# Design review of a minibinder against an Actinomycetes S24/S26 peptidase domain protein

The target was the peptidase S24/S26A/S26B/S26C domain-containing protein from Actinomycetes bacterium.

Target sequence: MTALTTIQIIGPSMEPCLRNNDVWVAKPGKVAHPGQIIVFREPGRPELLSVKRIDRATTDGWWVVADNPVGAIDSEQFGAVPFDAVVARLLFRIRPLFRRS

Starting binder sequence: MPPIEVEEGQITRKDYDNGYAVELEQNEDSVTLRIYQYEDGGEKLLLEISVKDDAPPDDTEYATVDEGIDEETDEEQSDILIEFFQSVGLQ

Computed backbone of the complex, before any changes:
């Protein structure tokens, strides 16, 4: 049985999809697919959990990108995310439930 | 011919004292969340959230029964959902 968890979003790097202080439901585990947003341990700084979108698979792991590239740290800086560094993937937002543009 | 065995999704449901109920259905390839409110004569579906397991979260569908959800109702439903997921995450 896989328990789902909640994740509070911090920072602007995934705007507009994720905004600061959003709460999302995530599915723990290492399964993920291109286009999904994953929680992962950043390469070279494994104490740091980061959230980014999977752009594509590579032989070394997932290549991830920030939805908001301004000042963002993503695979352009730290390279591919090893498949076993994935912690969870985001499913849906529950706070706010509805967003005005 | 015997019935075909169908793999049923896991359904977790909690009813709350304030008249809400939350139902989470996890299937092999999808997750569906429903919020109900008890009314005279039964329960009314307020909100359904569904997403395919392999899809980006941008494809998640939010469907409401009533279009008049305001900030107070949104926040109350958000609070119940957060509590729900905290309770099921402990299992």
């Amino acid at each position: 049985m896989t328990a789902l968890t909640t994740i509070q979003i911090i920072g602007p790097s995934m705007e507009p999809c994720l905004r600061n202080n959003d709460v999302w439901v995530a599915k723990p585990g290492k399964v993920a697919h291109p286009g999904q947003i994953i929680v992962f341990r950043e390469p070279g700084r494994p104490e740091l959990l980061s959230v980014k979108r999977i752009d594509r698979a590579t032989t070394d792991g997932w290549w991830v990108v920030a939805d908001n590239p301004v000042g963002a740290i993503d695979s352009e800086q730290f390279g591919a995310v090893p498949f076993d560094a994935v912690v969870a993937r985001l499913l849906f937002r529950i706070r706010p439930l509805f967003r005005r543009s | 011919m015997p019935p075909i065995e169908v793999e049923e999704g896991q359904i977790t449901r909690k009813d709350y004292d304030n008249g809400y109920a939350v139902e989470l259905e996890q299937n092999e390839d999808s997750v569906t969340l429903r919020i109900y409110q008890y009314e005279d004569g039964g329960e009314k579906l307020l909100l359904e959230i569904s997403v395919k397991d392999d899809a980006p979260p941008d494809d998640t569908e939010y469907a409401t029964v009533d279009e008049g959800i305001d900030e107070e109702t949104d926040e109350e439903q958000s609070d119940i959902l957060i509590e729900f997921f905290q309770s099921v995450g402990l299992q």

All structures and outcomes were computed rather than measured, with each effect judged by comparing predicted interfaces.

## The binder's helix

Round 1 made two mutations in the binder, D to Q at position 54 and F to H at position 85, and predicted affinity fell sharply. Binder D54, in a loop, had rested against target H33, while binder F85, on the helix, had covered target L4, T6, V25 and F92. The variant could not be placed reliably on the target, so its contacts were unknown. Polar histidine was probably a poor partner for that largely hydrophobic patch, although the two mutations were not separated.

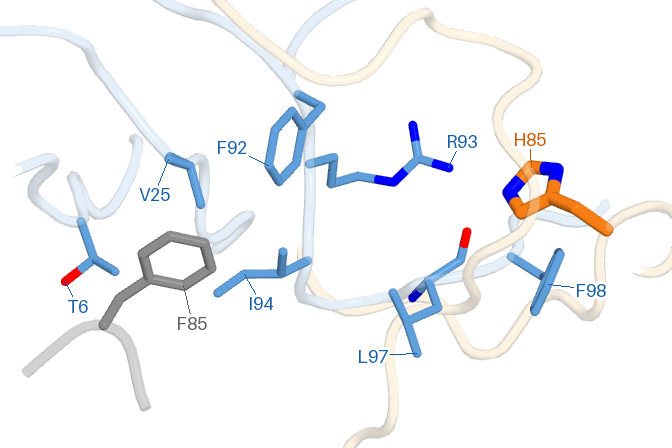
F to H at position 85, with the variant overlaid on the earlier pose, the old side chain in gray, the new in orange, and target residues including T6, V25 and F92 in blue. In every panel, a dashed line is a polar contact in that particular model; only those that persist from model to model count as bonds in the text.

In round 2, with F to W at position 85 alone, the binder was predicted to underperform the parent sequence by a wide margin. Again no dependable pose emerged. Tryptophan is aromatic and mostly hydrophobic, so the likely difficulty was fitting its larger ring where phenylalanine had met target L4, T6, V25 and F92.

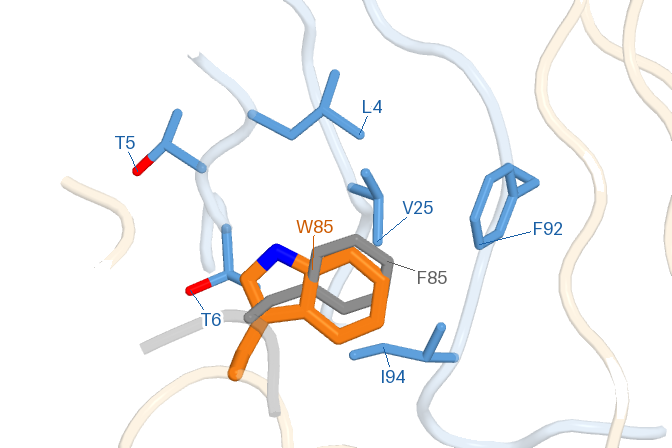
F to W at position 85, shown with target L4, T6, V25, F92 and I94.

Round 3, D to A at position 74, was flagged as a predicted affinity gain. On the helix, binder D74 had hydrogen bonded to the backbone of target L97 and F98 and lain against L97, whereas alanine only grazed the two. The lost contacts did not explain the improvement. Alanine may have steadied the helix, or spared the cost of holding a charge beside two hydrophobic residues. This variant became the parent sequence.

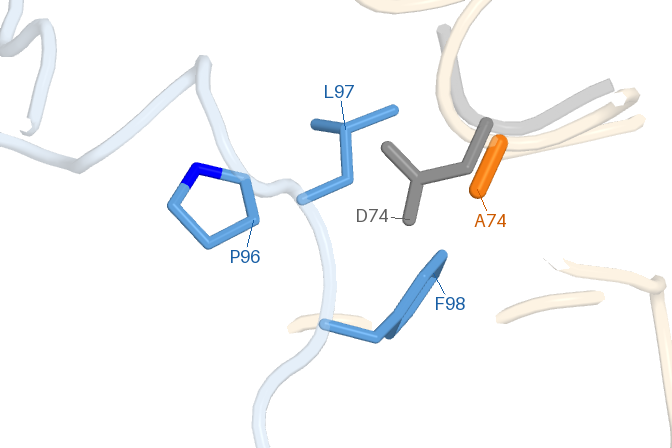
D to A at position 74, beside target P96, L97 and F98.

## The loop facing target Q36 and R89

With D to N at position 53 in round 4, computed affinity dropped steeply. Binder D53 had formed salt bridges with target K27 and R89, and its backbone had hydrogen bonded to target Q36 and R89. The variant settled in a different pose, where N53 merely brushed target R95. Asparagine has much the same shape without the charge, which suggested that the salt bridges helped to hold this parent in position, though one result could not show that they were always needed.

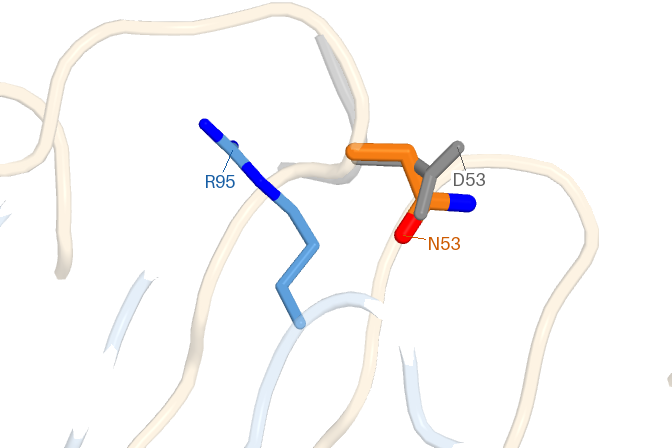
D to N at position 53 near target R95, with the old binder overlaid on the new pose.

Round 5 combined V to T at position 51 with D to E at position 54, and the modelled binder fell far short of the parent sequence. On its strand, binder V51 had made only slight contact with target L91 and F92, and threonine sat more closely against both. Binder E54 exchanged the contact with target H33 for a salt bridge to target R89.

Elsewhere, binder A74 gained contact with target F98, but binder D53 lost its backbone hydrogen bond to R89 and binder T60 came away from F92. The longer glutamate may have disturbed the loop's arrangement around R89, but neither mutation could be blamed individually.

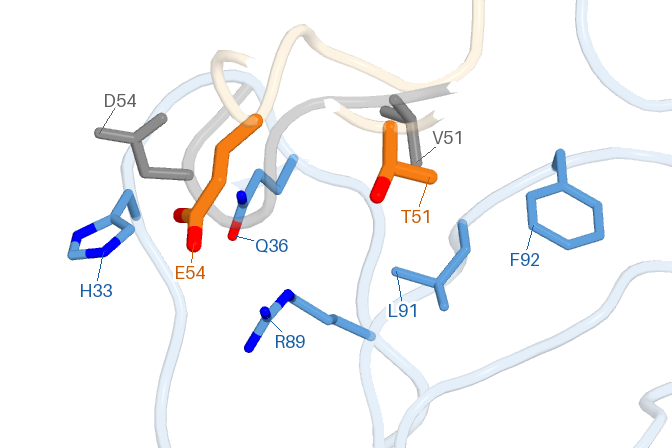
V to T at position 51 and D to E at position 54, with target H33, Q36, R89, L91 and F92.

In round 6, A to V at position 55 was flagged for a predicted loss of affinity. Both residues hydrogen bonded through their backbone to target Q36, but with valine present, binder D53 lost its backbone bond to target R89. A bulkier side chain plausibly shifted the loop while adding no contact of its own.

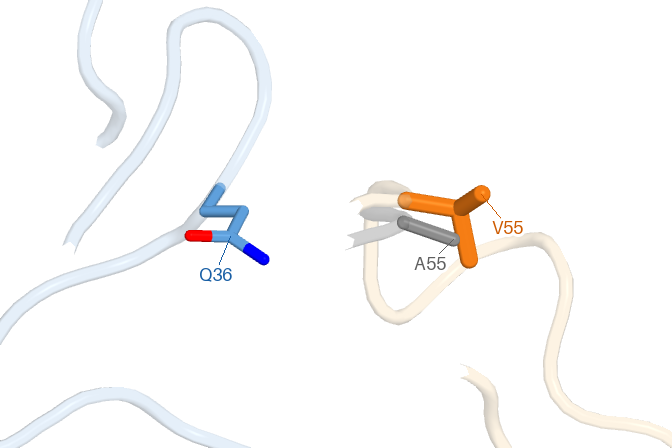
A to V at position 55, next to target Q36.

## Along the target strand from R89 to R95

With Y to F at position 62 in round 7, expected affinity fell. Binder Y62, on a strand, had hydrogen bonded to the backbone of target R93, and phenylalanine, lacking the hydroxyl, scarcely reached that residue. Binder V51 gained contact with target F92, while binder T60 lost both its contact there and its bond to the backbone of target L91. The ring alone seemed insufficient, pointing to the hydroxyl as a useful link to the target strand.

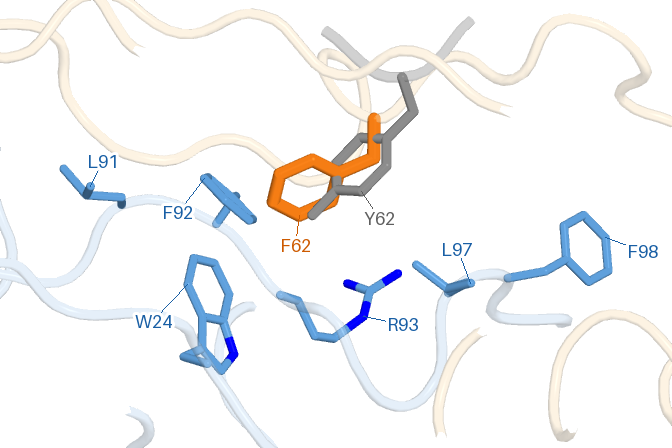
Y to F at position 62, with target residues including L91, F92 and R93.

Round 8 paired A to L at position 55 with E to L at position 75, and the result was predicted to bind less well than the parent sequence. Binder L55 lost the backbone hydrogen bond that alanine had made to target Q36. On the helix, binder E75 had formed a salt bridge with target R95, and leucine found no lasting contact.

The binder's loop also lost the D53 backbone bond to target R89, the D54 contact with target H33 and the T60 contact with target F92. New packing by binder V51, Y62 and F85 did not compensate. The outcome fitted a preference for a small residue at position 55, but the missing salt bridge could also have contributed.

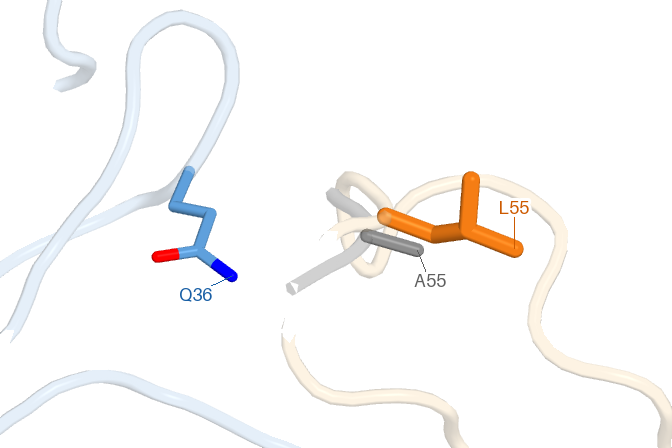
A to L at position 55, next to target Q36.

Round 9 introduced V to I at position 6 and T to A at position 60, and registered as a computed gain in affinity. Binder position 6, in a loop, had no persistent target contact before or after. Binder T60 had hydrogen bonded to the backbone of target L91 and leaned on F92, whereas alanine only skimmed them. Nearby, binder P57 gained contact with target L90.

A smaller residue at position 60 may have let the loop seat better, although an indirect effect from position 6 could not be excluded. Both mutations joined A74 in the parent sequence.

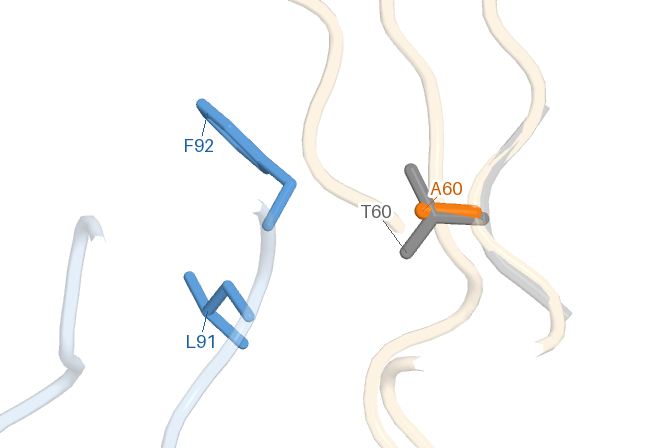
T to A at position 60, beside target L91 and F92.

With Y to E at position 62 and Q to I at position 77 in round 10, predicted affinity declined. Binder E62 lost tyrosine's bond to the backbone of target R93 and made no stable contact in its place. On the helix, binder I77 packed against target L97, which glutamine had hardly touched. Binder A74 and S78 also gained contacts with L97, and binder V51 with target F92, while binder P57 left target L90. The loss of tyrosine probably outweighed the new helix contacts, though this round alone could not apportion the effect.

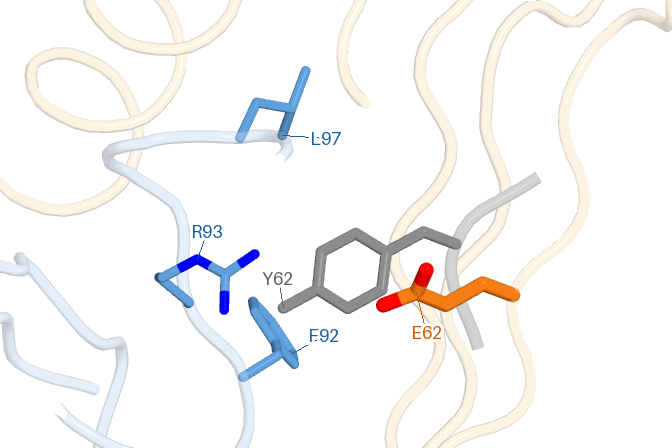
Y to E at position 62, with target F92, R93 and L97.

## The acidic loop and the adjoining strand

In round 11, with D to N at position 53 and E to K at position 61, the binder was modelled as much weaker than the parent sequence. The pose changed, and binder N53 was left with a glancing contact to target R95 in place of aspartate's bonds to target K27, Q36 and R89. Binder position 61, on the strand, held no regular target contact as either residue. Both mutations made this stretch less negative, which may have reduced its attraction to a basic part of the target.

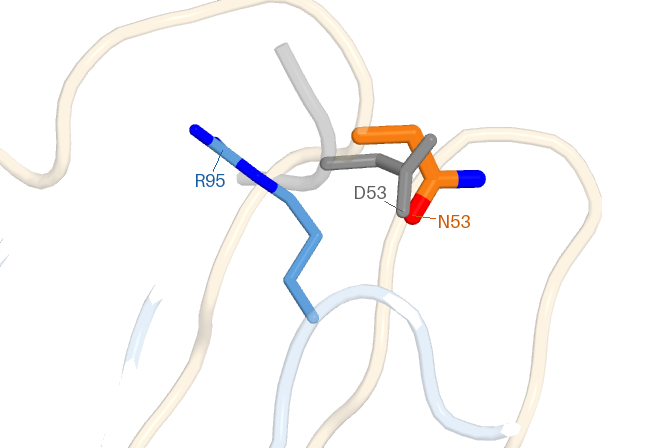
D to N at position 53, with target R95 drawn and the old binder superimposed on the new pose.

Round 12, E to Y at position 5 with D to N at position 53, was flagged as making little difference to predicted affinity. Neither residue at binder position 5 engaged the target consistently. Binder N53 lost the salt bridges to target K27 and R89, but this time kept the backbone hydrogen bonds to Q36 and R89. The charge therefore seemed dispensable provided that the loop stayed seated. The contacts did not reveal why it stayed seated here.

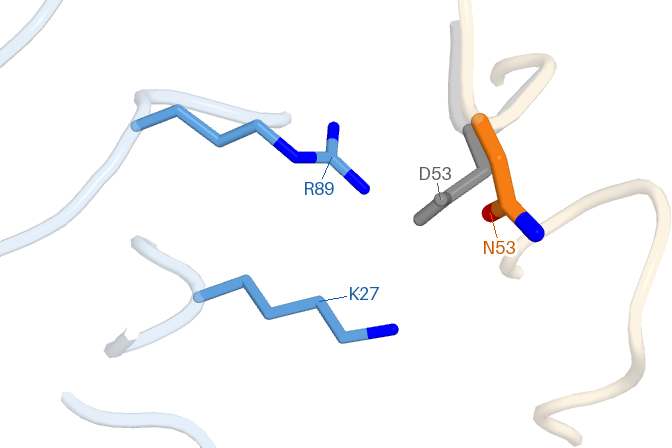
D to N at position 53, with target K27 and R89.

With Y to E at position 62 alone in round 13, modelled affinity fell a long way. The bond to the backbone of target R93 disappeared and glutamate found no steady partner, although binder V51 gained contact with target F92 and binder L81 with target L97. Since phenylalanine had also fared poorly, the site seemed to need both tyrosine's reach and its hydroxyl. The milder loss in round 10, from the same parent, suggested that binder I77 had partly offset the damage.

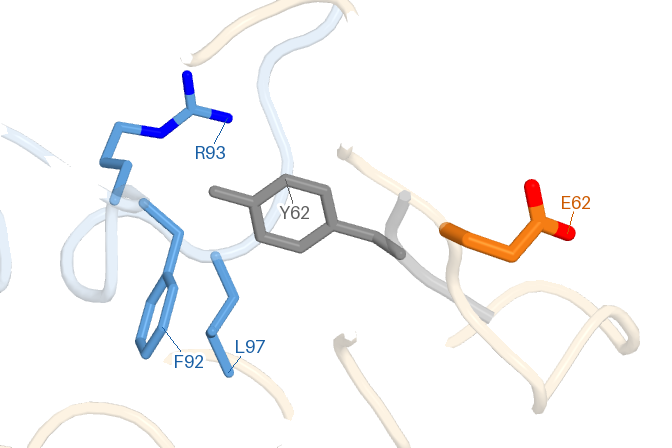
Y to E at position 62, shown near target F92, R93 and L97.

In round 14, with P to I at position 57, the binder was expected to trail the parent sequence badly. Binder P57 had nestled against target W24, I37, L90 and L91. Isoleucine kept all but the L91 contact and added a backbone-to-backbone hydrogen bond with target G35. Hydrophobic character was apparently not enough. Proline's compact ring restricts the backbone, and it may have both fitted the site and held the loop in shape.

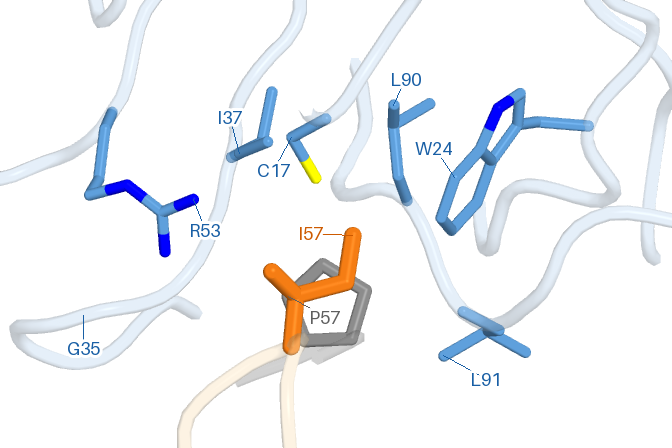
P to I at position 57, among target W24, G35, I37, L90 and L91.

Round 15 combined I to V at position 4 with D to N at position 53, and registered as roughly neutral for computed affinity. Binder position 4, in a loop, had no sustained target contact in either form. As in round 12, binder N53 gave up the salt bridges and retained its backbone bonds to target Q36 and R89. Across the asparagine variants, the outcome thus followed whether the pose survived.

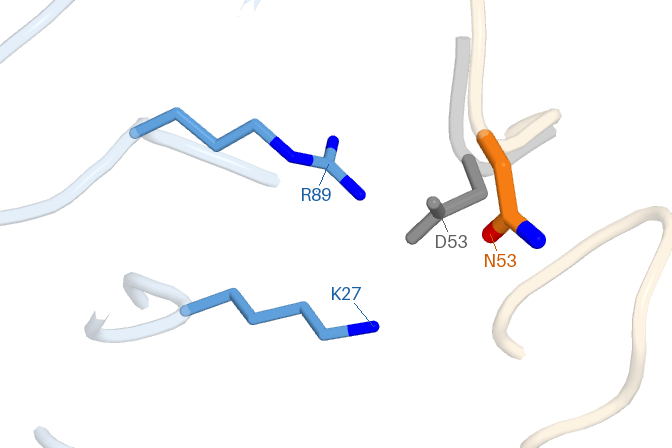
D to N at position 53, beside target K27 and R89.

With E to K at position 61 alone in round 16, predicted affinity stayed about where it was. Neither glutamate nor lysine at this binder position made a lasting target contact. The charge reversal by itself therefore did not account for round 11, where the loss more likely arose from N53 or from the combination.

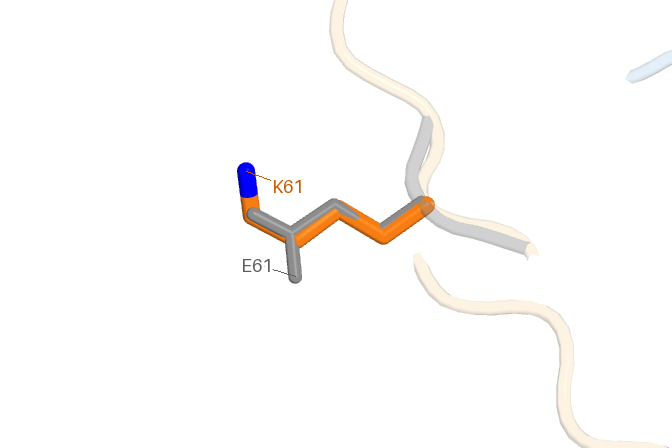
E to K at position 61, with no target residue near enough to be drawn.

## The helix against target T6 and V25

In round 17, with F to L at position 85, the binder was predicted to roughly match the parent sequence. In this parent, binder F85 lay against target L4, T6 and V25. Leucine retained T6 and V25, and binder V51 gained contact with target F92. Set beside histidine and tryptophan, which were tried on an earlier parent, this suggested that moderate size and hydrophobicity mattered more than aromaticity. The mutation was not carried forward.

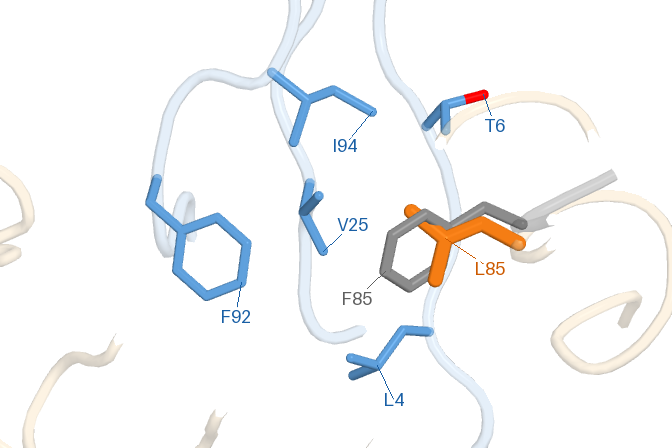
F to L at position 85, with target L4, T6, V25, F92 and I94.

## The whole interface

The best design was the one from round 9, carrying V to I at position 6, T to A at position 60 and D to A at position 74. It was predicted to bind far better than the starting design, and its interface was modelled with confidence.

Final binder sequence: MPPIEIEEGQITRKDYDNGYAVELEQNEDSVTLRIYQYEDGGEKLLLEISVKDDAPPDDAEYATVDEGIDEETAEEQSDILIEFFQSVGLQ

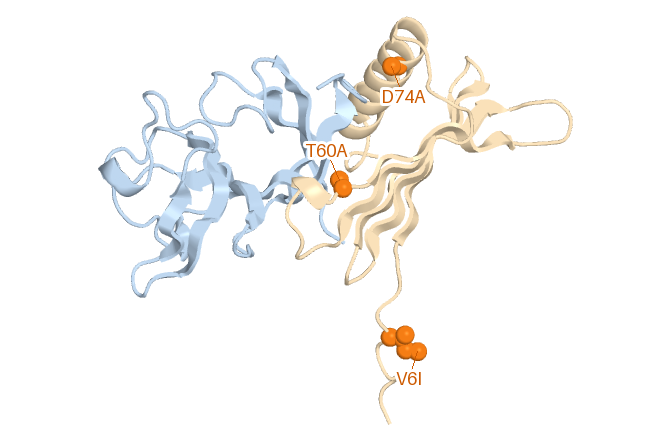
The final complex, with the target in pale blue, the binder in pale orange and the side chains that differ from the start as orange spheres.

The predictions favored a closely seated, acidic binder loop. Its preferred residues were proline at position 57, against target W24, I37, L90 and L91, and a small alanine at position 55, with its backbone bonded to target Q36. Aspartate was the safer choice at position 53, facing target K27 and R89, because asparagine at best matched it and sometimes came with a different pose. On the adjoining strand, the predictions favored tyrosine at position 62 for its bond to the backbone of target R93, while position 61 tolerated either charge.

On the binder's helix, they favored alanine over aspartate at position 74, and phenylalanine or leucine at position 85. Alanine at loop position 60 was favored together with isoleucine at position 6. Other contacts in the final model were never varied, including binder L33 and I49 against target F92, binder I82 against target V23, I94 and R95, and the salt bridges from binder D58 to target R53 and binder D79 to target R95.

The predictions argued against enlarging binder position 55, replacing P57 or Y62, or putting an oversized residue at position 85. Histidine at position 85 and changes at position 54 also fared badly, though only in paired mutations. An added contact was a poor guide on its own: several variants gained one and lost predicted affinity, while both improvements gave up hydrogen bonds as a polar side chain was trimmed to alanine.